Target, a TFIIB-type domain-containing protein from uncultured Clostridium sp.: MLTKKYKNGCVTLNAKMFPPITQETIDRKIRNFEPMKKAIEKLHEHEKKDIPKDIVFDKGCPNCGNDTNILFGDKHCVECGQALDWTGVM
Starting binder, an 88-residue minibinder: SLMKIKKAYALMDRLNVLYGGPDADKVKDVLNEAKEIAKDDKDGRDYADVAQQALEEAQRPGASDDDMRNAIGQVMWLLYYMLYKLLP

The predicted pose of the binder on its target:
Amino acid sequence: MLTKKYKNGCVTLNAKMFPPITQETIDRKIRNFEPMKKAIEKLHEHEKKDIPKDIVFDKGCPNCGNDTNILFGDKHCVECGQALDWTGVM
Amino acid sequence: SLMKIKKAYALMDRLNVLYGGPDADKVKDVLNEAKEIAKDDKDGRDYADVAQQALEEAQRPGASDDDMRNAIGQVMWLLYYMLYKLLP
């Protein structure tokens, strides 16, 4: 994953993907801190949804509870985007 | 203050020298100095805790060079946050 959530709930970039910050670029990066933090948090939520969750018979989506727009074998919930693992149903 | 700002830039320069290397003790020294800058800011303390956790993970048996890069990067993120708070 490109993001990581730590024990205290903070989400940051996985820094092996994070280029070193030079002094020359730091002033521009400072102005972007809050937009960048929000983008990282949003990316983490998308990355979590790409981890398949087991779908349980007679239950809706394990993430959002959608039970009306779900088809057997759907790779993702059409309502929330959660990746689905159907192997337990089969 | 201006002194904290100058210190944060100096610590960032030290981290750029350490990046990609294995020297956990020097990274820890930078983190401890960065913690002093961040001590009165709650979010700064939280990012310091993140960096501390990442550095501990990088020192565990089986850790890779990528874990040390991540630890250095989290100290850089802490300093980036502190510069955001300190600069006008």

The site on the target has two parts. One is a helix whose exposed face carries Ile26, Ile30, Phe33, Met36 and Ile40, with charged Asp27, Lys29, Glu34 and Lys37 among them. The other is a more polar region of strands and loops, including Lys4, Tyr6, Lys7, Asn8, Cys10, Thr12, Ala15 and Phe18.

The starting binder meets this site with three of its helices. Helix 1 uses Tyr9, Met12, Asn16 and Tyr19. Helix 3 lies along the target's strands with Asp46, Tyr47, Val50, Gln53 and Glu57. Helix 4 spans both parts: Asn70 and Gln74 bond to the polar region, while Trp77, Tyr80, Tyr81, Leu83 and Tyr84 cover the target's helix.

All structures and outcomes here are computed: a model's scoring of each predicted interface, not a laboratory test, decides how a mutant ranks. Whether any of these designs really binds is unknown.

### Mutant 1: positions 57, 74 and 84

Q: The starting design is the first running best. Glutamate 57 on helix 3 goes to aspartate, and on helix 4 glutamine 74 goes to serine and tyrosine 84 to histidine. How does the mutant rank?

A: It ranks far worse, so the running best stays. In the running best, Glu57 forms a salt bridge with target Lys4. Gln74 bonds to target Thr12 and the backbone of target Leu13 while resting on target Tyr6, and Tyr84 covers target Ile30, Phe33 and Glu34. The mutant's predicted pose is too uncertain to read new contacts from. All three replacements are smaller, which probably costs reach or coverage, but the blame cannot be divided among them.

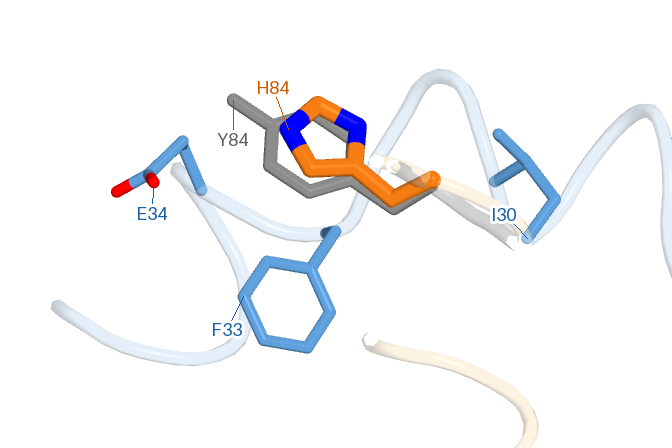
Tyrosine 84 to histidine, with the old side chain in gray, the new one in orange and target Ile30, Phe33 and Glu34 in blue. Each close-up shows one of several predicted models, with close polar atoms joined by dashes; the description keeps to bonds found in a majority of the models.

### Mutant 2: positions 46 and 81

Q: Aspartate 46 on helix 3 goes to phenylalanine, and tyrosine 81 on helix 4 to leucine. Is predicted binding stronger or weaker?

A: Much weaker; the running best is unchanged. Asp46 meets target Asn8 through a backbone hydrogen bond, which does not depend directly on its side chain. Tyr81 lies against target Phe33. Again the model settles on no trustworthy pose. One possible reason is that leucine gives up an aromatic partner for Phe33, but the phenylalanine at 46 could matter as much.

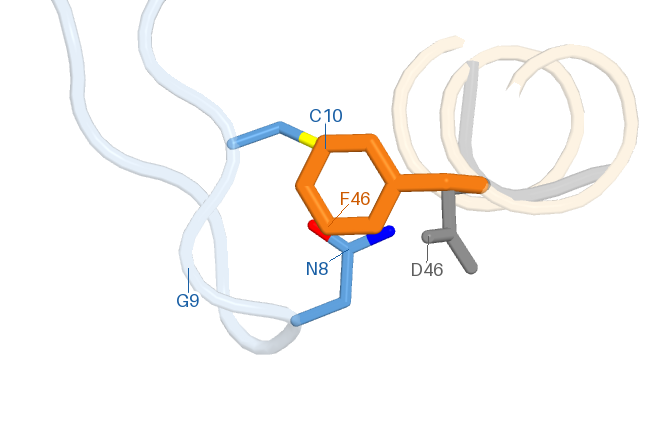
Aspartate 46 to phenylalanine, drawn with target Asn8, Gly9 and Cys10.

### Mutant 3: positions 74 and 76

Q: On helix 4, glutamine 74 goes to valine and methionine 76 to tryptophan. What happens to predicted affinity?

A: It decreases by a large margin, and the mutant is set aside. Gln74 has the same polar role as before, bonding to target Thr12 and the backbone of Leu13. Valine's side chain cannot hydrogen bond, so those links would be lost, a likely part of the problem. Met76 only grazes target Ile21, and the effect of the much larger tryptophan there is not separated out. No reliable pose shows where either new side chain goes.

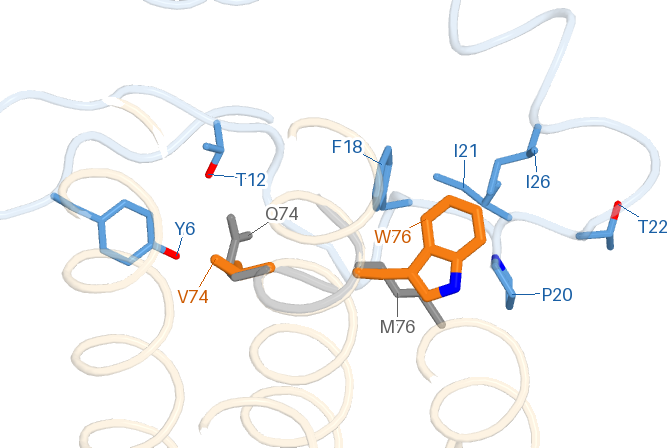
Glutamine 74 to valine and methionine 76 to tryptophan, drawn with target Tyr6, Thr12, Phe18, Pro20, Ile21, Thr22 and Ile26.

### Mutant 4: positions 13 and 19

Q: On helix 1, aspartate 13 goes to phenylalanine and tyrosine 19 to leucine. Does the pair help or hurt?

A: It is predicted to bind better and becomes the running best. Asp13 had no steady contact, whereas Phe13 reaches target Thr22 and Ile26. Tyr19 had a side-chain hydrogen bond to the backbone of target Ala15; Leu19 gives that up and rests on target Phe18 instead. The binder's Met76 now also touches Phe18, though Asn16 loses its bond to the backbone of target Ile21. The likely reason is that nonpolar side chains suit this nonpolar patch better, but the two mutations are credited only as a pair.

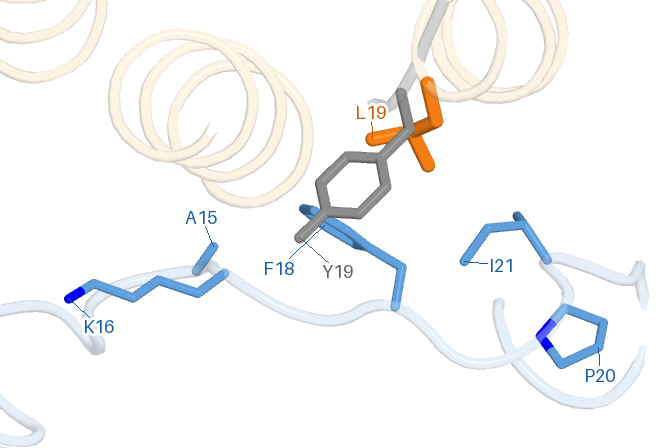
Tyrosine 19 to leucine, drawn with target Ala15, Lys16, Phe18, Pro20 and Ile21.

### Mutant 5: positions 12, 53 and 83

Q: Methionine 12 on helix 1 goes to leucine, glutamine 53 on helix 3 to glutamate, and leucine 83 on helix 4 to glycine. Where does this mutant rank?

A: It ranks better and is the new running best. Leu12 keeps methionine's contact with target Ile26. Glu53 keeps everything Gln53 had: contact with target Tyr6 and Lys7, and a side-chain hydrogen bond to the backbone of Lys7. Gly83 all but loses target Ile30, but the binder's Tyr9 now reaches that residue. Glutamate's negative charge near positive Lys7 may contribute to the gain, although no mutation is tested alone.

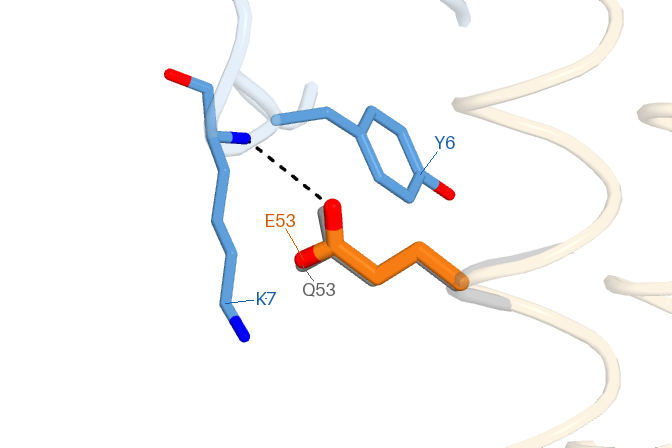
Glutamine 53 to glutamate, drawn with target Tyr6 and Lys7.

### Mutant 6: positions 3 and 4

Q: Near the start of helix 1, methionine 3 goes to arginine and lysine 4 to leucine. What is the predicted effect?

A: A large loss, so the running best holds. Neither position has a steady target contact before or after. The one listed change is elsewhere: the binder's Met76 no longer touches target Phe18. That seems too little to account for the size of the drop, and the contacts offer no fuller explanation.

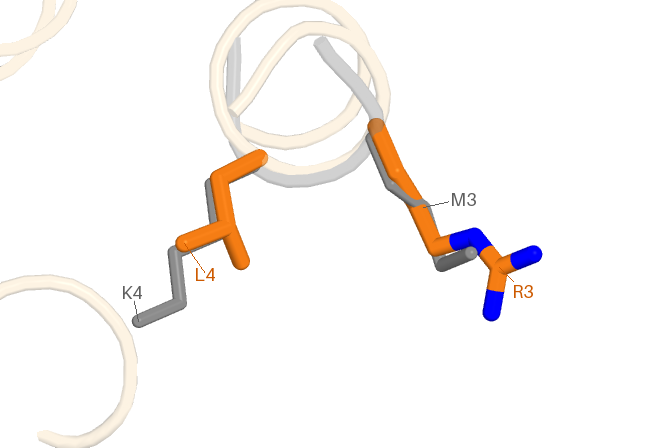
Methionine 3 to arginine and lysine 4 to leucine, with no target residue close enough to be drawn.

### Mutant 7: positions 3 and 35

Q: Methionine 3 on helix 1 goes to arginine again, now with lysine 35 on helix 2 to arginine. Does the new partner change the picture?

A: No: predicted binding is far weaker, and the mutant is not carried forward. Both positions are away from the target, and the change at 35 keeps the positive charge. Asn16 of the binder regains its bond to the backbone of target Ile21, while Met76 again loses target Phe18. Arginine 3 is common to this mutant and the previous one, which casts suspicion on it, but it has not been tried alone.

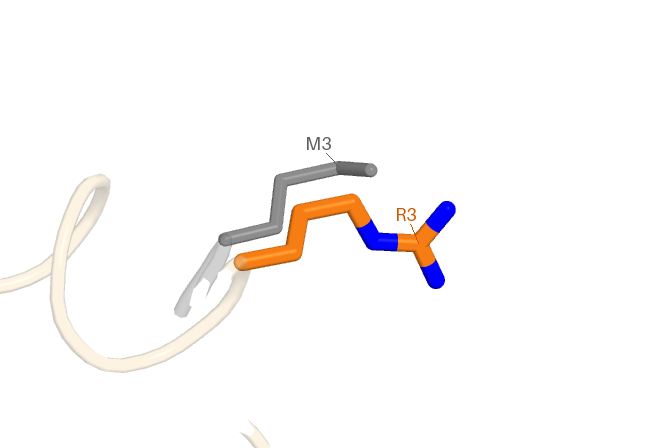
Methionine 3 to arginine, with no target residue close enough to be drawn.

### Mutant 8: positions 19 and 80

Q: Leucine 19 on helix 1 goes to isoleucine, and tyrosine 80 on helix 4 to phenylalanine. Both are modest changes. Do they register?

A: Hardly: the mutant ranks level with the running best, which is kept. Ile19 holds the same contact with target Phe18. Phe80 stays against target Ile26, Lys29 and Phe33 but loses Ile30, which the binder's Tyr84 picks up. The likely lesson is that position 80 needs its aromatic ring more than its hydroxyl.

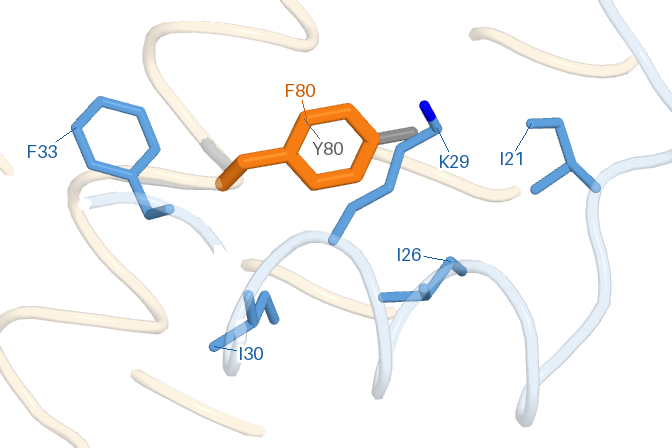
Tyrosine 80 to phenylalanine, drawn with target Ile21, Ile26, Lys29, Ile30 and Phe33.

### Mutant 9: positions 3, 21 and 87

Q: Methionine 3 goes to arginine, glycine 21 in a loop to asparagine, and leucine 87 near the chain's end to glutamate. Better or worse?

A: Worse, and the running best stands. Positions 3 and 21 make no steady contact in either version. Leu87 rests on target Ile30, while Glu87 merely grazes it, with the binder's Tyr84 moving onto Ile30. Putting a charge beside a nonpolar residue could cost something, but arginine 3 is present here too, so the loss cannot be pinned on position 87.

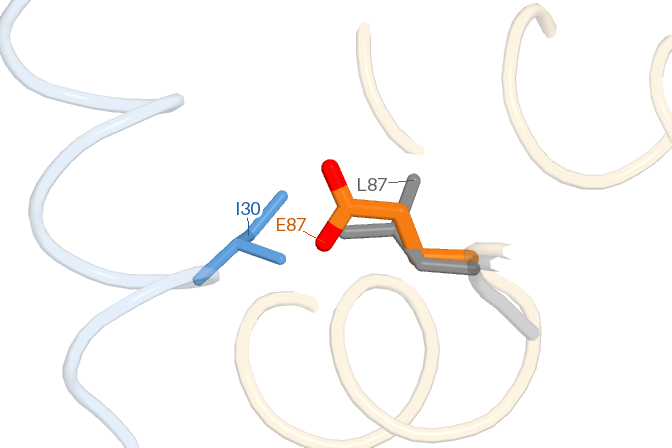
Leucine 87 to glutamate, drawn with target Ile30.

### Mutant 10: positions 9 and 19

Q: On helix 1, tyrosine 9 goes to alanine and leucine 19 to glycine. What do these two reductions do?

A: Predicted affinity decreases, so neither is kept. Tyr9 touches target Gln23, Ile26 and Ile30 and hydrogen bonds to target Asp27; Ala9 retains only Ile26. Gly19 loses target Phe18 altogether. The binder's Lys6 moves in to form a salt bridge with Asp27, and Asp67 forms one with target Lys16, but Leu12 and Phe13 both lose Ile26. The new charged pairs apparently do not make up for the lost nonpolar coverage.

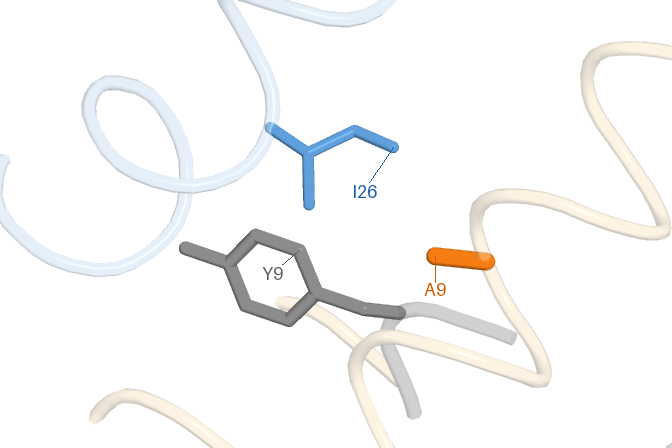
Tyrosine 9 to alanine, drawn with target Ile26.

### Mutant 11: positions 80 and 84

Q: On helix 4, tyrosine 80 goes to leucine and tyrosine 84 to aspartate. How does the mutant fare without these two rings?

A: It is predicted to bind worse and is dropped. Leu80 reaches target Ile21 and Phe33 but loses Ile26, Lys29 and Ile30. Asp84 still touches Phe33 and gains Ile30, yet sits close to target Glu34, where two negative charges should repel. Helix 1 shifts as well, and the binder's Leu19 and Met76 both lose target Phe18. The two mutations are not separated.

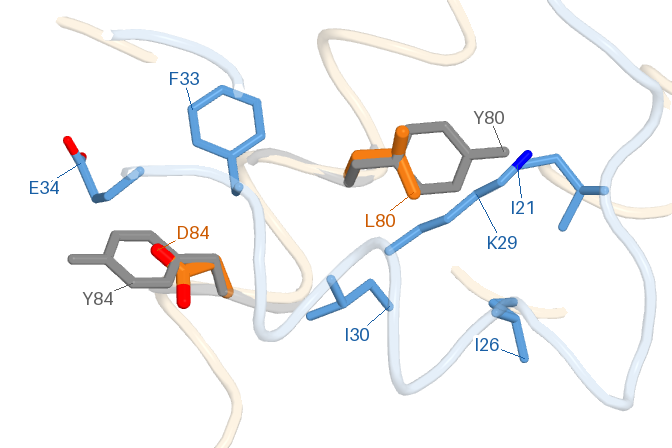
Tyrosine 80 to leucine and tyrosine 84 to aspartate, drawn with target Ile21, Ile26, Lys29, Ile30, Phe33 and Glu34.

### Mutant 12: positions 84 and 87

Q: Tyrosine 84 on helix 4 goes to serine, and leucine 87 in the closing loop to proline. What does the end of the binder contribute?

A: Little, it seems: predicted binding is about the same, and the running best is retained. Ser84 touches target Ile30 and Phe33 but gives up Glu34. Pro87 has no steady contact, where Leu87 had Ile30. An uncharged small residue at 84 thus appears tolerable, at least in this pairing.

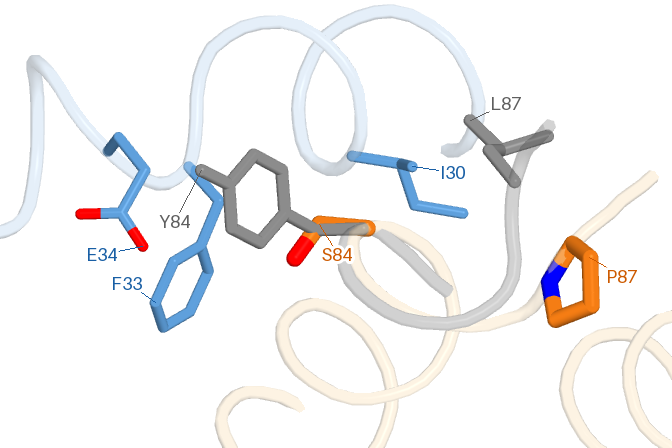
Tyrosine 84 to serine and leucine 87 to proline, drawn with target Ile30, Phe33 and Glu34.

### Mutant 13: positions 49 and 73

Q: Aspartate 49 on helix 3 goes to threonine, and glycine 73 on helix 4 to phenylalanine. What is the verdict?

A: A predicted loss; the running best remains. Thr49 grazes target Asn8 just as Asp49 did. Phe73 gains real contact with target Leu13, Ala15 and Phe18, but nearby polar links go: Glu53 loses Lys7, and Asn70 loses its hydrogen bond to Tyr6. A plausible reading is that the bulky ring disturbs its neighbors.

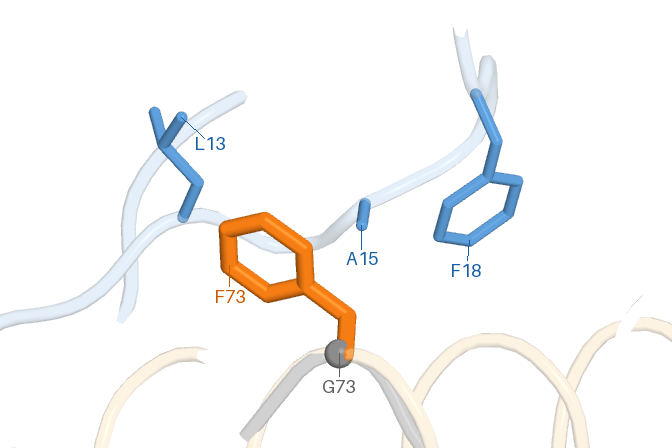
Glycine 73 to phenylalanine, drawn with target Leu13, Ala15 and Phe18.

### Mutant 14: positions 12 and 50

Q: Leucine 12 on helix 1 goes back to methionine, and valine 50 on helix 3 to tyrosine. How do they do together?

A: The mutant ranks far worse and is discarded. Leu12 rests on target Ile26, and Val50 on target Tyr6 and Cys10. No dependable pose emerges. Methionine 12 was already present in earlier running bests, so the much larger tyrosine at 50 is the likelier culprit, though this is not isolated.

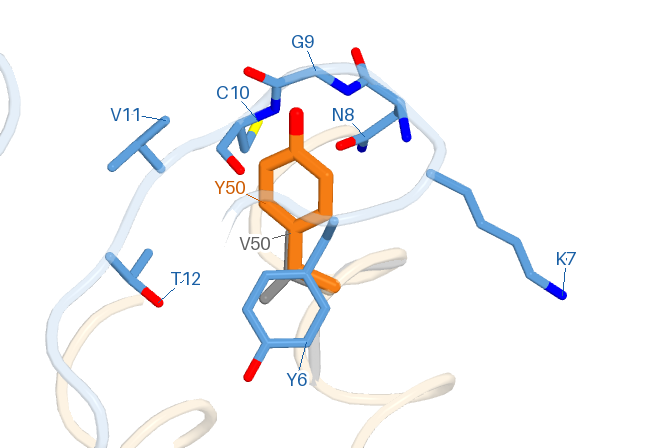
Valine 50 to tyrosine, drawn with target Tyr6, Lys7, Asn8, Gly9, Cys10, Val11 and Thr12.

### Mutant 15: positions 46 and 73

Q: Aspartate 46 on helix 3 goes to tryptophan, and glycine 73 on helix 4 to isoleucine. Does added bulk pay?

A: No, predicted binding is far weaker, and the running best stays put. Yet the contacts look richer: Trp46 keeps the backbone bond to target Asn8, adds side-chain hydrogen bonds to the same residue and covers Cys10, while Ile73 rests on target Ala15. The listed contacts do not explain the drop. They show only that more contacts need not mean a better rank.

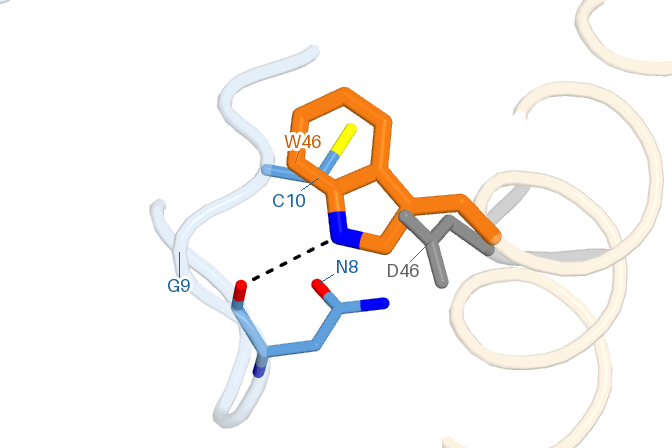
Aspartate 46 to tryptophan, drawn with target Asn8, Gly9 and Cys10.

### Mutant 16: positions 50 and 57

Q: On helix 3, valine 50 goes to isoleucine and glutamate 57 to alanine. Which way does the ranking move?

A: Sharply down, with nothing carried forward. Val50 lies against target Tyr6 and Cys10, and Glu57 pairs with target Lys4. Alanine has no charge to offer that lysine, a probable cost. Isoleucine is only slightly larger than valine, but its share is unknown, and the pose is too doubtful to help.

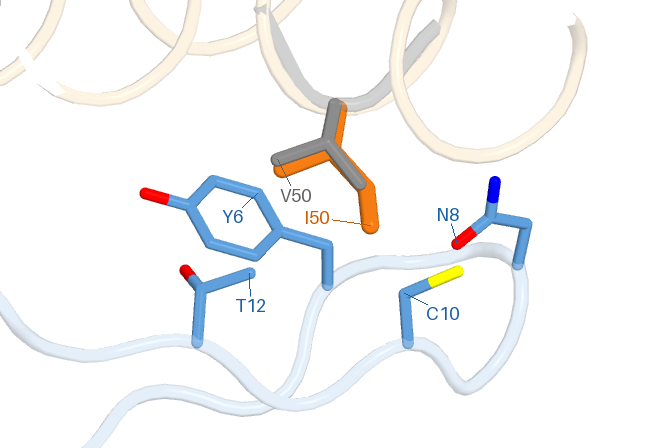
Valine 50 to isoleucine, drawn with target Tyr6, Asn8, Cys10 and Thr12.

### Mutant 17: positions 13 and 70

Q: Phenylalanine 13 on helix 1 goes to tyrosine, and asparagine 70 on helix 4 to glutamine. Are these close relatives interchangeable?

A: Not as a pair: the mutant ranks far worse, and the running best is untouched. Tyr13 keeps target Ile26 but trades Thr22 for Gln23. Gln70 loses the hydrogen bonds Asn70 made to target Tyr6 and Ala15, and merely rests on Ala15 and Lys16. The binder's Leu19 and Glu53 also lose their contacts with Phe18 and Lys7. Asparagine's shorter side chain probably suits this spot better.

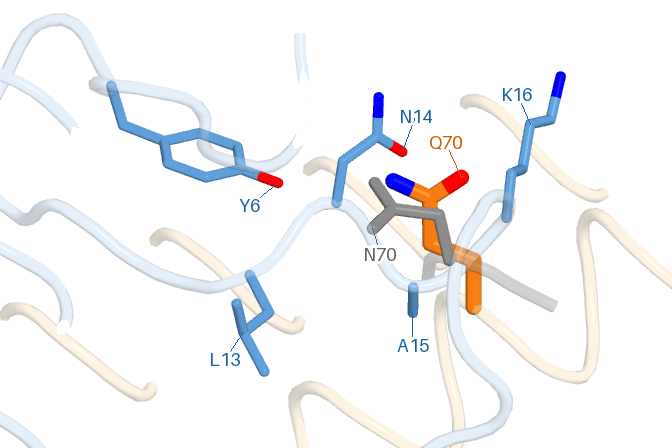
Asparagine 70 to glutamine, drawn with target Tyr6, Leu13, Asn14, Ala15 and Lys16.

### Mutant 18: positions 28 and 87

Q: Lysine 28 on helix 2 goes to glutamate, and leucine 87 in the closing loop also to glutamate. What do two new negative charges do?

A: Predicted binding is stronger, and this mutant becomes the running best. Position 28 has no steady contact in either version, and Glu87 only grazes target Ile30, where Leu87 rested on it. The contacts therefore do not explain the gain. They do suggest that leucine 87 is dispensable, and that glutamate there was not enough by itself to doom mutant 9.

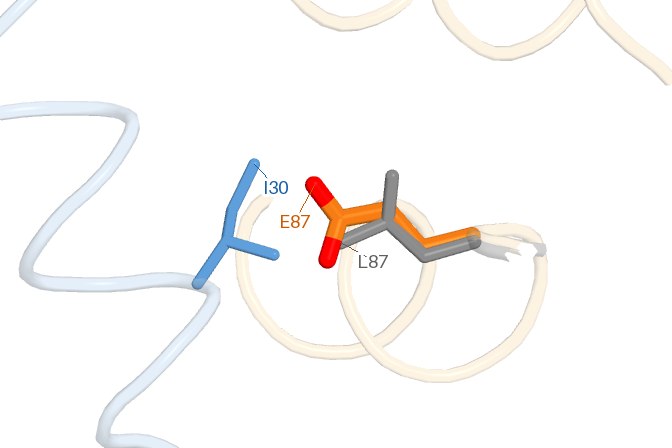
Leucine 87 to glutamate, drawn with target Ile30.

### Mutant 19: positions 19, 29 and 56

Q: Leucine 19 on helix 1 goes back to tyrosine, aspartate 29 on helix 2 to serine, and glutamate 56 on helix 3 to aspartate. Can the binder take tyrosine 19 again?

A: Not in this company: predicted affinity falls by a wide margin, and the running best stands. Tyr19 finds no steady contact, so target Phe18 loses Leu19, and it loses the binder's Met76 too. Positions 29 and 56 do not touch the target before or after. Losing nonpolar cover on Phe18 is the likeliest visible cause, though the other two mutations may contribute.

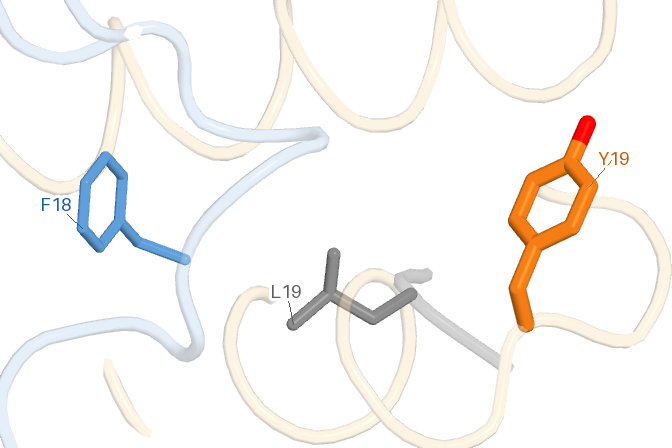
Leucine 19 to tyrosine, drawn with target Phe18.

### The final design

The overall best is mutant 18, predicted to bind far better than the starting design. It carries seven mutations, at positions 12, 13, 19, 28, 53, 83 and 87.

Final binder: SLMKIKKAYALLFRLNVLLGGPDADKVEDVLNEAKEIAKDDKDGRDYADVAQEALEEAQRPGASDDDMRNAIGQVMWLLYYMGYKLEP

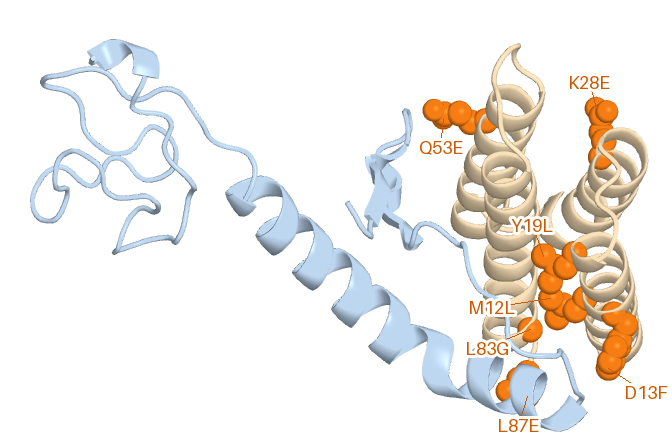
The whole final complex, with the target in pale blue, the binder in pale orange and the side chains that differ from the start as orange spheres.

### What this target wants from a binder

The predictions favor a nonpolar, partly aromatic surface against the target's helix. Tyr9, Leu12 and Phe13 gather around target Ile26, while Trp77, Tyr80, Tyr81 and Tyr84 cover Phe33 and its neighbors. At 80, phenylalanine does about as well as tyrosine. At 84, serine is tolerated, but aspartate, close to target Glu34, appears in a losing pair.

Target Phe18 favors a branched nonpolar partner at position 19: leucine or isoleucine serves, while glycine and a return to tyrosine both appear in losing mutants.

The strands and loops call for precise polar groups. Asn70 and Gln74 hydrogen bond there, Glu53 meets Lys7, and Glu57 pairs with Lys4. Every mutant that changes 57, 70 or 74 ranks far worse, always with other mutations alongside.

Keep valine at 50, aspartate at 46 and glycine at 73, since every substitution tried there sits in a losing mutant, even where contacts increase. Be wary of arginine at 3, which is present in three losing mutants though never tested alone. The end of the chain is more forgiving: leucine 87 can give way to glutamate or proline without a necessary loss.